A tyrosine stands out from a strand of the target, an HTH LytTR-type domain-containing protein from Bacteroidota, offering a broad aromatic ring to a partner. The partner here is a 72-residue minibinder, followed through a ranked series of variants. Nothing has been assayed: the structures and all effects on binding are a model's predictions.

Target sequence: MLSINDPNFKNQADLMNIFYLHKESHQTWIVFFDNENNSQQCVSIPDSLNDWERQLPEFWRINESYLINPAIIYRFYPAEMPHFPLPLVELISGRVLAVSRKKTKAILQKWNRVQKSLIS

Starting binder: QNKKFVPVSSEQLNSGVGTEDEADDIKHLELVRREEEYDKDGKITKLKLYLSVEDKKGNIYDYYITFEYKEQ

The two are predicted to dock like this:
């Protein structure tokens, strides 16, 4: 069951406007598309990233600082030693983020499931 | 066509000490620059990512990773 009580995200459609959440300076920030202003917005909220991860099971926790909407992933770069030890995720904005070693197995499993779904 | 980005080389650009064992200690990663190469048909063939990586100890490492876009 998903329950979000923030006034900026009153329904399920609002949740799909979220690009990602990230932790910075002990705060959780939500980056989303604001349909009323037709623009990207960023707001801080009191809930932790862990709380949001539980409320957004379809989002991917790629490291301790980022919870991302997989719909905004443009490219995925697997880790191949000795070149670079962590997987990289490129977002449609062009931003690149690293998948932490702790999260690598889970994220690779999620990515493989997406690839299989596209084939079938 | 089942093509993938395959890493073909990487290089640490500065003299700072960084090891593969320190990879999980990344505090901050920033894509500083992107370079792309294309074939005659406008399809990407190579990609170079320039990364600035800060570890939890405050050391900053500059990398680039070159990928070739290949069929698999």
């Amino acid at each position: 069951m998903l329950s979000i009580n923030d006034p900026n995200f009153k329904n399920q459609a609002d949740l799909m406007n979220i690009f990602y959440l990230h932790k910075e300076s002990h705060q959780t920030w939500i980056v989303f598309f604001d349909n009323e202003n037709n623009s990207q917005q960023c707001v801080s909220i009191p809930d932790s990233l862990n709380d949001w991860e539980r409320q957004l099971p379809e989002f991917w926790r790629i490291n301790e600082s980022y919870l991302i909407n997989p719909a905004i992933i443009y490219r995925f770069y697997p880790a191949e030693m000795p070149h670079f030890p962590l997987p990289l995720v490129e977002l449609i904005s062009g931003r690149v983020l690293a998948v932490s070693r702790k999260k690598t197995k889970a994220i690779l499993q999620k990515w493989n499931r997406v690839q299989k779904s596209l084939i079938s | 066509q089942n093509k993938k980005f395959v890493p073909v080389s990487s290089e640490q650009l500065n003299s700072g000490v960084g090891t593969e064992d320190e990879a999980d200690d990344i505090k901050h990663l920033e894509l500083v620059r992107r370079e792309e190469e294309y074939d005659k048909d406008g399809k990407i063939t190579k990609l170079k990512l320039y990364l600035s990586v800060e570890d939890k100890k405050g050391n900053i490492y500059d990398y680039y990773i070159t990928f070739e876009y290949k069929e698999q």

That tyrosine is the target's Y77, and the binder's strands surround it with F5, L47, L49 and F67. Binder V53, Y63 and I65 meet F84 on a target loop, while binder L29 and L31 rest on target V96. Salt bridges join binder D24 to target R101 and binder R34 to target E90. Each step mutates the incumbent, the best design so far.

With D to W at position 24 and L to I at position 49 in place, predicted binding falls. The variant cannot be placed reliably, so its contacts are unknown. Tryptophan cannot supply the loop's salt bridge to target R101, and isoleucine reshapes a strand residue lying against target Y77. Either could be responsible, and neither is kept.

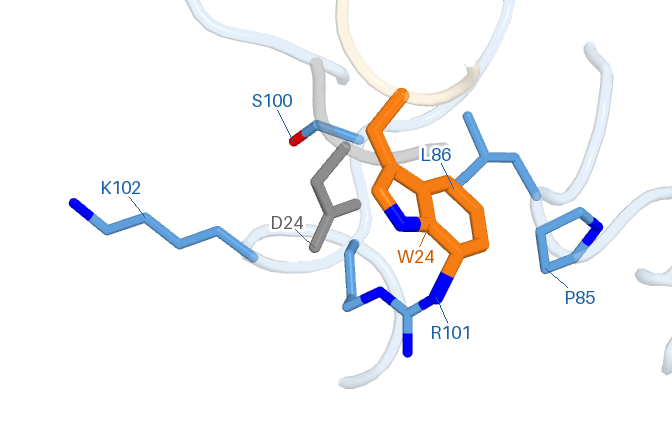
D to W at position 24, old side chain gray and new orange, with target P85, L86, S100, R101 and K102 in blue. These views use one predicted model apiece and draw its polar contacts as dashes; the discussion ignores those that don't recur across predictions.

After V to A at position 8, the binder is expected to hold the target more loosely than the incumbent does. This first-strand valine only grazes target H83, and the variant has no trustworthy docked structure, so contacts do not explain the loss. Valine, which stays, may support the strand better than alanine.

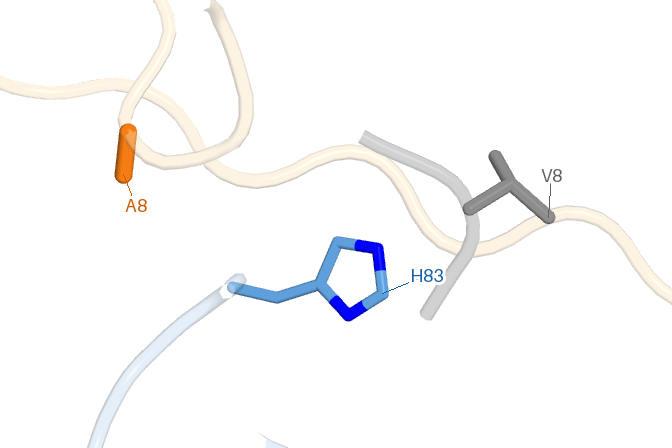
V to A at position 8 near target H83, with the variant overlaid on the earlier pose.

Pairing P to T at position 7 with E to R at position 20 brings no real predicted change from the incumbent. On the first strand, threonine keeps proline's contact with target E80 and exchanges target H83 for M81. Loop residue 20 merely brushes the target with either charge, which may be why the reversal is tolerated. The starting design remains the incumbent.

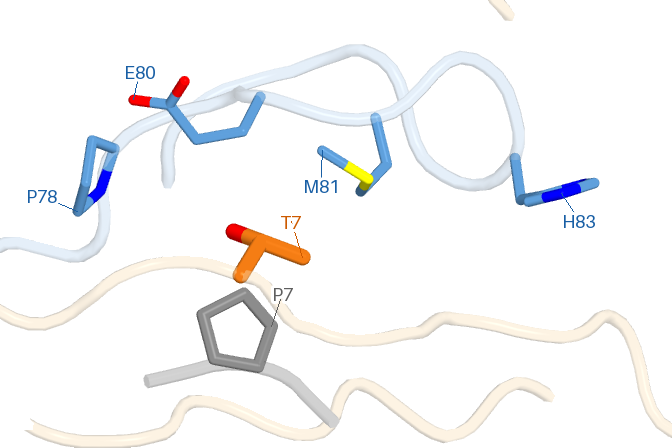
P to T at position 7, with target P78, E80, M81 and H83.

When L to I at position 47 and F to Y at position 67 are modeled, the complex is stabilized. On the third strand, isoleucine reaches target R75 as well as Y77. On the fourth, tyrosine keeps a ring against Y77 and adds a hydroxyl. Binder S10 also gains a hydrogen bond to target H83. Fuller coverage of the R75 and Y77 patch is a plausible cause, though neither mutation can be credited alone. Both are carried forward.

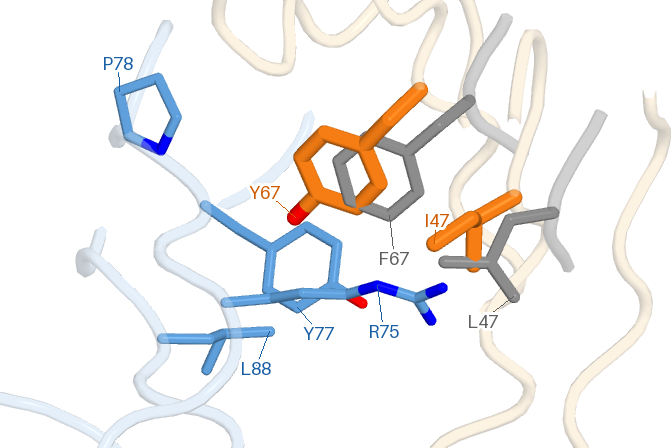
L to I at position 47 and F to Y at position 67, with target R75, Y77, P78 and L88.

With I to K at position 26 and Y to L at position 67, computed binding falls sharply, and no dependable arrangement emerges. Lysine puts a charge on a loop residue that skims the nonpolar target residues F84, L86 and A98, while leucine takes an aromatic partner away from target Y77. Either or both may do the damage, and the incumbent stands.

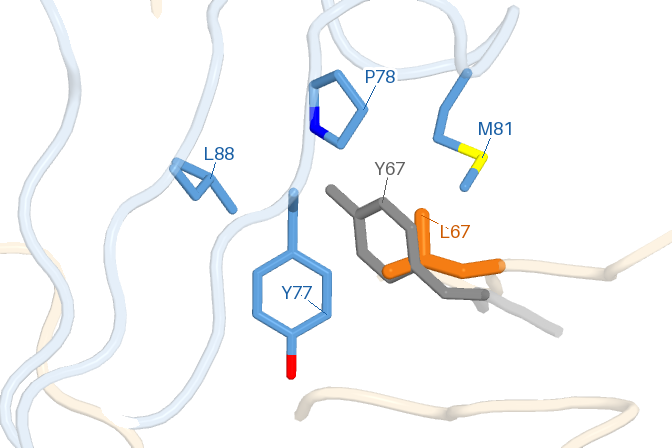
Y to L at position 67, with target Y77, P78, M81 and L88.

After F to L at position 5 and I to N at position 65, the binder is predicted to grip more tightly than the incumbent. Leucine covers target R75 and Y77 as phenylalanine does, so a ring seems unnecessary there. Asparagine, on the fourth strand, gives up packing against target F84 and only just reaches L88. Binder V53 also leaves F84, and hydrogen bonds to target H83 and G94 disappear. These contacts do not account for the gain, but both mutations join the incumbent.

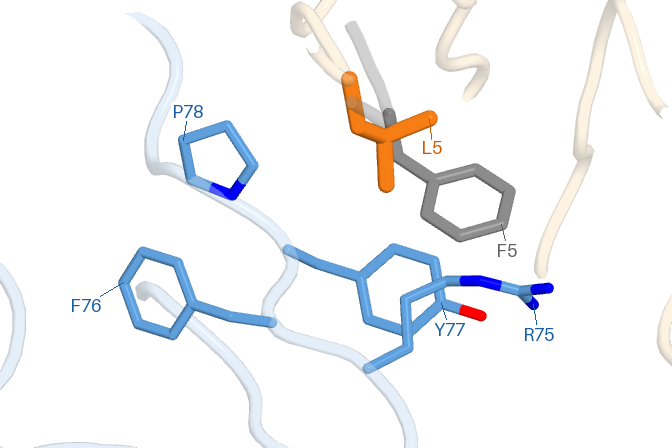
F to L at position 5, with target R75, F76, Y77 and P78.

The step combining D to H at position 21 with E to Q at position 22 leaves predicted binding essentially unchanged. Histidine acquires a glancing contact with target H83, while glutamine loses the faint ones that glutamate makes with target L86 and R101. The two loop acids appear to contribute little in this incumbent, which is retained.

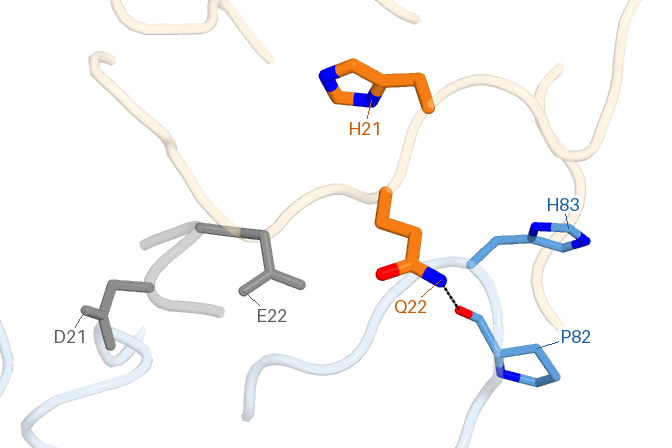
D to H at position 21 and E to Q at position 22 near target P82 and H83, with the old binder overlaid on the new pose.

When L to G at position 49 and L to K at position 51 are modeled, the complex is strongly destabilized, and its geometry becomes uncertain. Glycine removes a side chain from against target Y77 and may loosen the third strand. Lysine brings a charge close to the nonpolar target L88. The pair probably spoils a hydrophobic face, and both leucines stay.

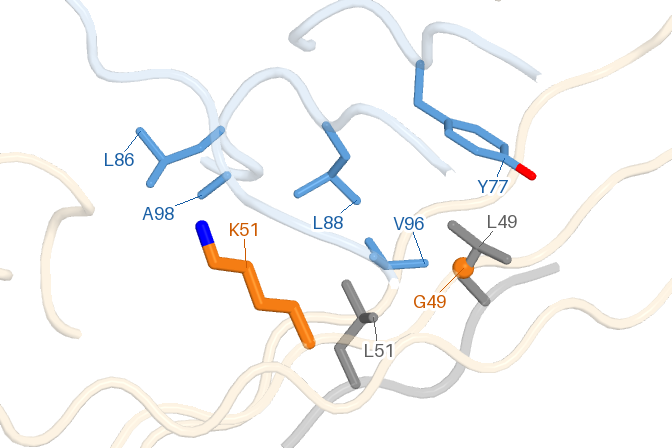
L to G at position 49 and L to K at position 51, overlaid on the earlier pose, with target Y77, L86, L88, V96 and A98.

With N to Y at position 2 and L to Y at position 49 in place, predicted binding drops steeply. The variant cannot be docked with confidence. In the incumbent, loop residue N2 scarcely reaches target I119, whereas L49 lies against target Y77. Crowding by a rigid ring at 49 is therefore the likelier cause, although this step does not isolate it. Both mutations are dropped.

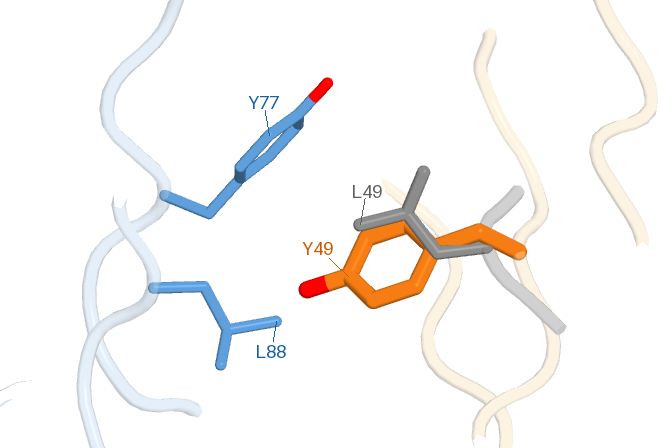
L to Y at position 49, with target Y77 and L88.

After E to I at position 20, the modeled binder holds on more tightly than the incumbent does. Glutamate has no steady partner here, but isoleucine settles against target F84. Around it, binder T19 gains a hydrogen bond to the backbone of target H83, and binder S10 and E22 meet target E80 and S100, respectively. A branched hydrocarbon suits an aromatic face and may anchor this loop in a way that neither glutamate nor the earlier arginine does. The mutation is carried forward.

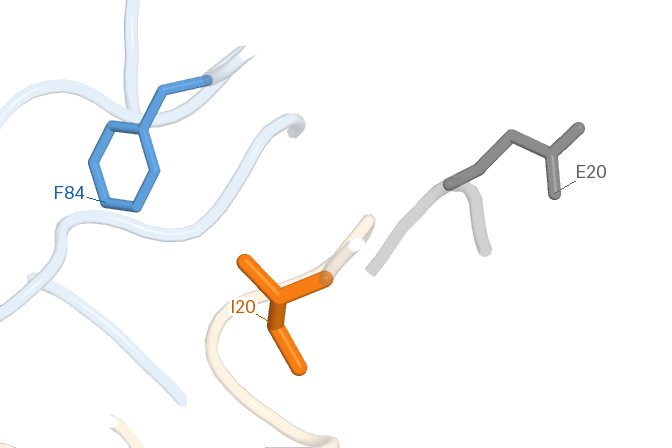
E to I at position 20 beside target F84, with the old binder overlaid on the new pose.

Changing I to V at position 44 makes no appreciable difference to predicted binding. Either loop residue sits at the very edge of contact with target R75, so the missing carbon probably matters little. Binder L51 loses the packing it now has against target F84, without evident cost. Isoleucine stays.

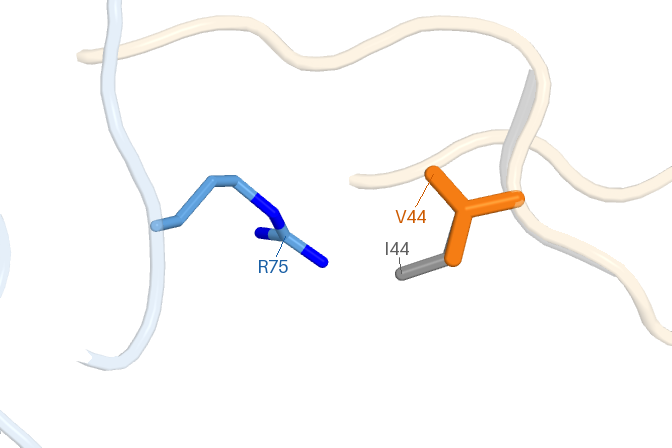
I to V at position 44, with target R75.

When I to L at position 47 is modeled, the complex is about as stable as before. Both isomers lie against target R75 and Y77, although a salt bridge from binder E36 to R75 is lost. This reversal hints that the earlier gain owes more to binder Y67, but the background has since changed. The incumbent keeps isoleucine.

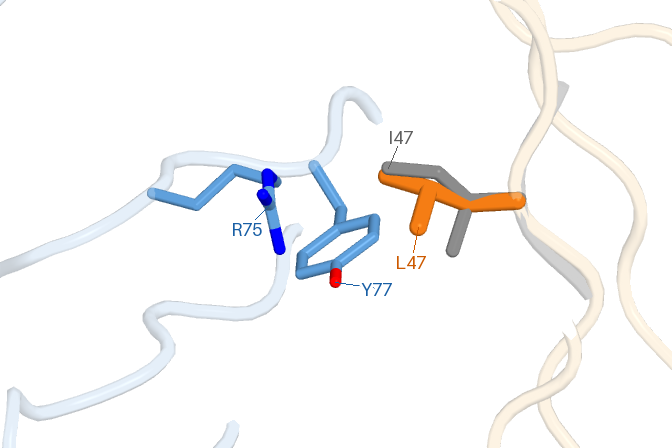
I to L at position 47, with target R75 and Y77.

With K to Q at position 4 and L to M at position 51, computed binding stays level. On the first strand, an unengaged lysine gives way to a glutamine that just brushes target N112. The flexible methionine keeps target F84 and extends to L88, while binder N65 loses its own contact with F84, present in this incumbent. The changes may offset each other, and neither mutation is adopted.

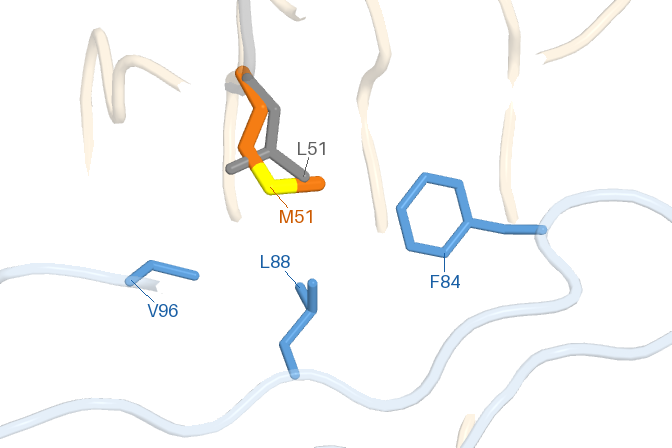
L to M at position 51, with target F84, L88 and V96.

After R to H at position 34, the binder is expected to hold about as tightly as the incumbent. This second-strand arginine forms a salt bridge with target E90 but also sits near the positive target R75. Histidine engages neither, so attraction and repulsion vanish together and perhaps cancel. New packing against target M81 may also compensate. Arginine is retained.

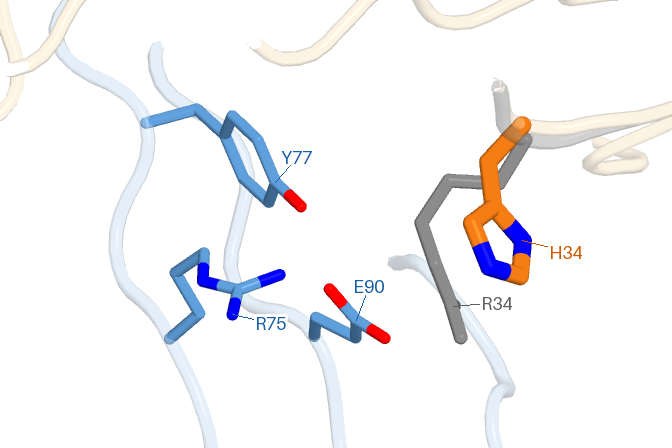
R to H at position 34, with target R75, Y77 and E90.

The mutation L to M at position 49 gives a predicted tie with the incumbent. Methionine preserves the contact with target Y77 and adds V96, though binder I20 comes away from target F84. Isoleucine, glycine and tyrosine here all accompany losses, each alongside another mutation, so this place may prefer a pliable nonpolar chain of roughly leucine's size. Leucine stays.

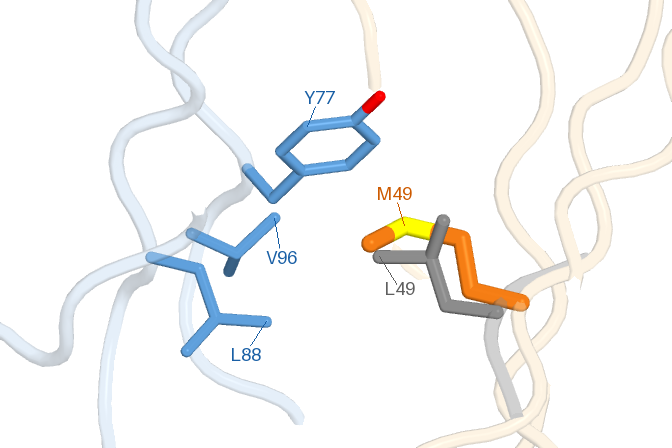
L to M at position 49, with target Y77, L88 and V96.

When L to V at position 29 and Y to F at position 63 are modeled, stability is largely unaffected. Valine on the second strand still meets target V96, and phenylalanine on the fourth still meets target F84, suggesting that nonpolar surface suffices at both. Binder S10, T19 and I20 lose contacts with the target loop that carries F84. The incumbent is unchanged.

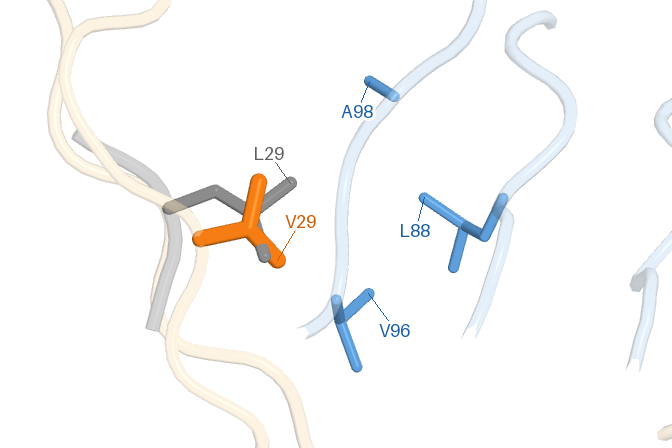
L to V at position 29, with target L88, V96 and A98.

With I to R at position 47 in place, predicted binding holds steady. Arginine still lies against target R75 and Y77, presumably through its hydrocarbon stem. Its charge approaches that of R75, and binder E36 loses its salt bridge there, yet no clear penalty follows. Packing seems to count for more than charge at this position. The mutation is not kept.

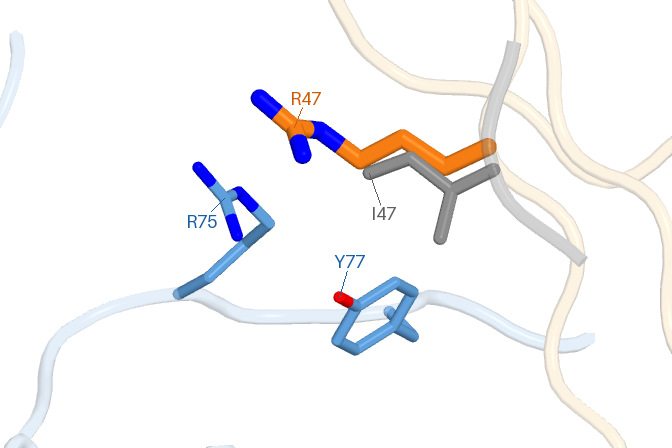
I to R at position 47, with target R75 and Y77.

The best design overall differs from the start in carrying L5, I20, I47, N65 and Y67. It is predicted to bind far better, and its interface is modeled with confidence.

Final binder: QNKKLVPVSSEQLNSGVGTIDEADDIKHLELVRREEEYDKDGKITKIKLYLSVEDKKGNIYDYYNTYEYKEQ

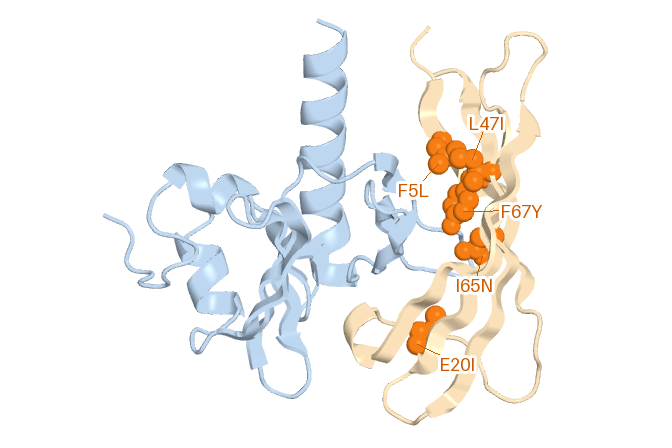
The whole final complex, target pale blue and binder pale orange, with side chains that differ from the start as orange spheres.

The predictions favor a binder that covers target Y77 and F84 with well-fitted, mostly nonpolar side chains. Around Y77, this means an aromatic ring at binder position 67, leucine or methionine at 49, and a chain that also reaches target R75 at 5 and 47. Leucine serves at 5, and isoleucine, leucine or arginine at 47. Around F84, they favor isoleucine at 20 and accept leucine or methionine at 51, tyrosine or phenylalanine at 63, and the polar asparagine at 65. Aliphatic residues at 29 and 31 cover target V96.

Polar contacts complete the final model: binder V8 and S9 make backbone hydrogen bonds to target E80, and binder D21, R34 and E36 pair with target R101, E90 and R75, respectively, although the last two bridges appear dispensable. The changes to avoid, inferred mostly from paired mutations, are lysine at 26 or 51 beside the target's nonpolar surface, isoleucine, glycine or tyrosine at 49, loss of the ring at 67, tryptophan at 24 and alanine at 8.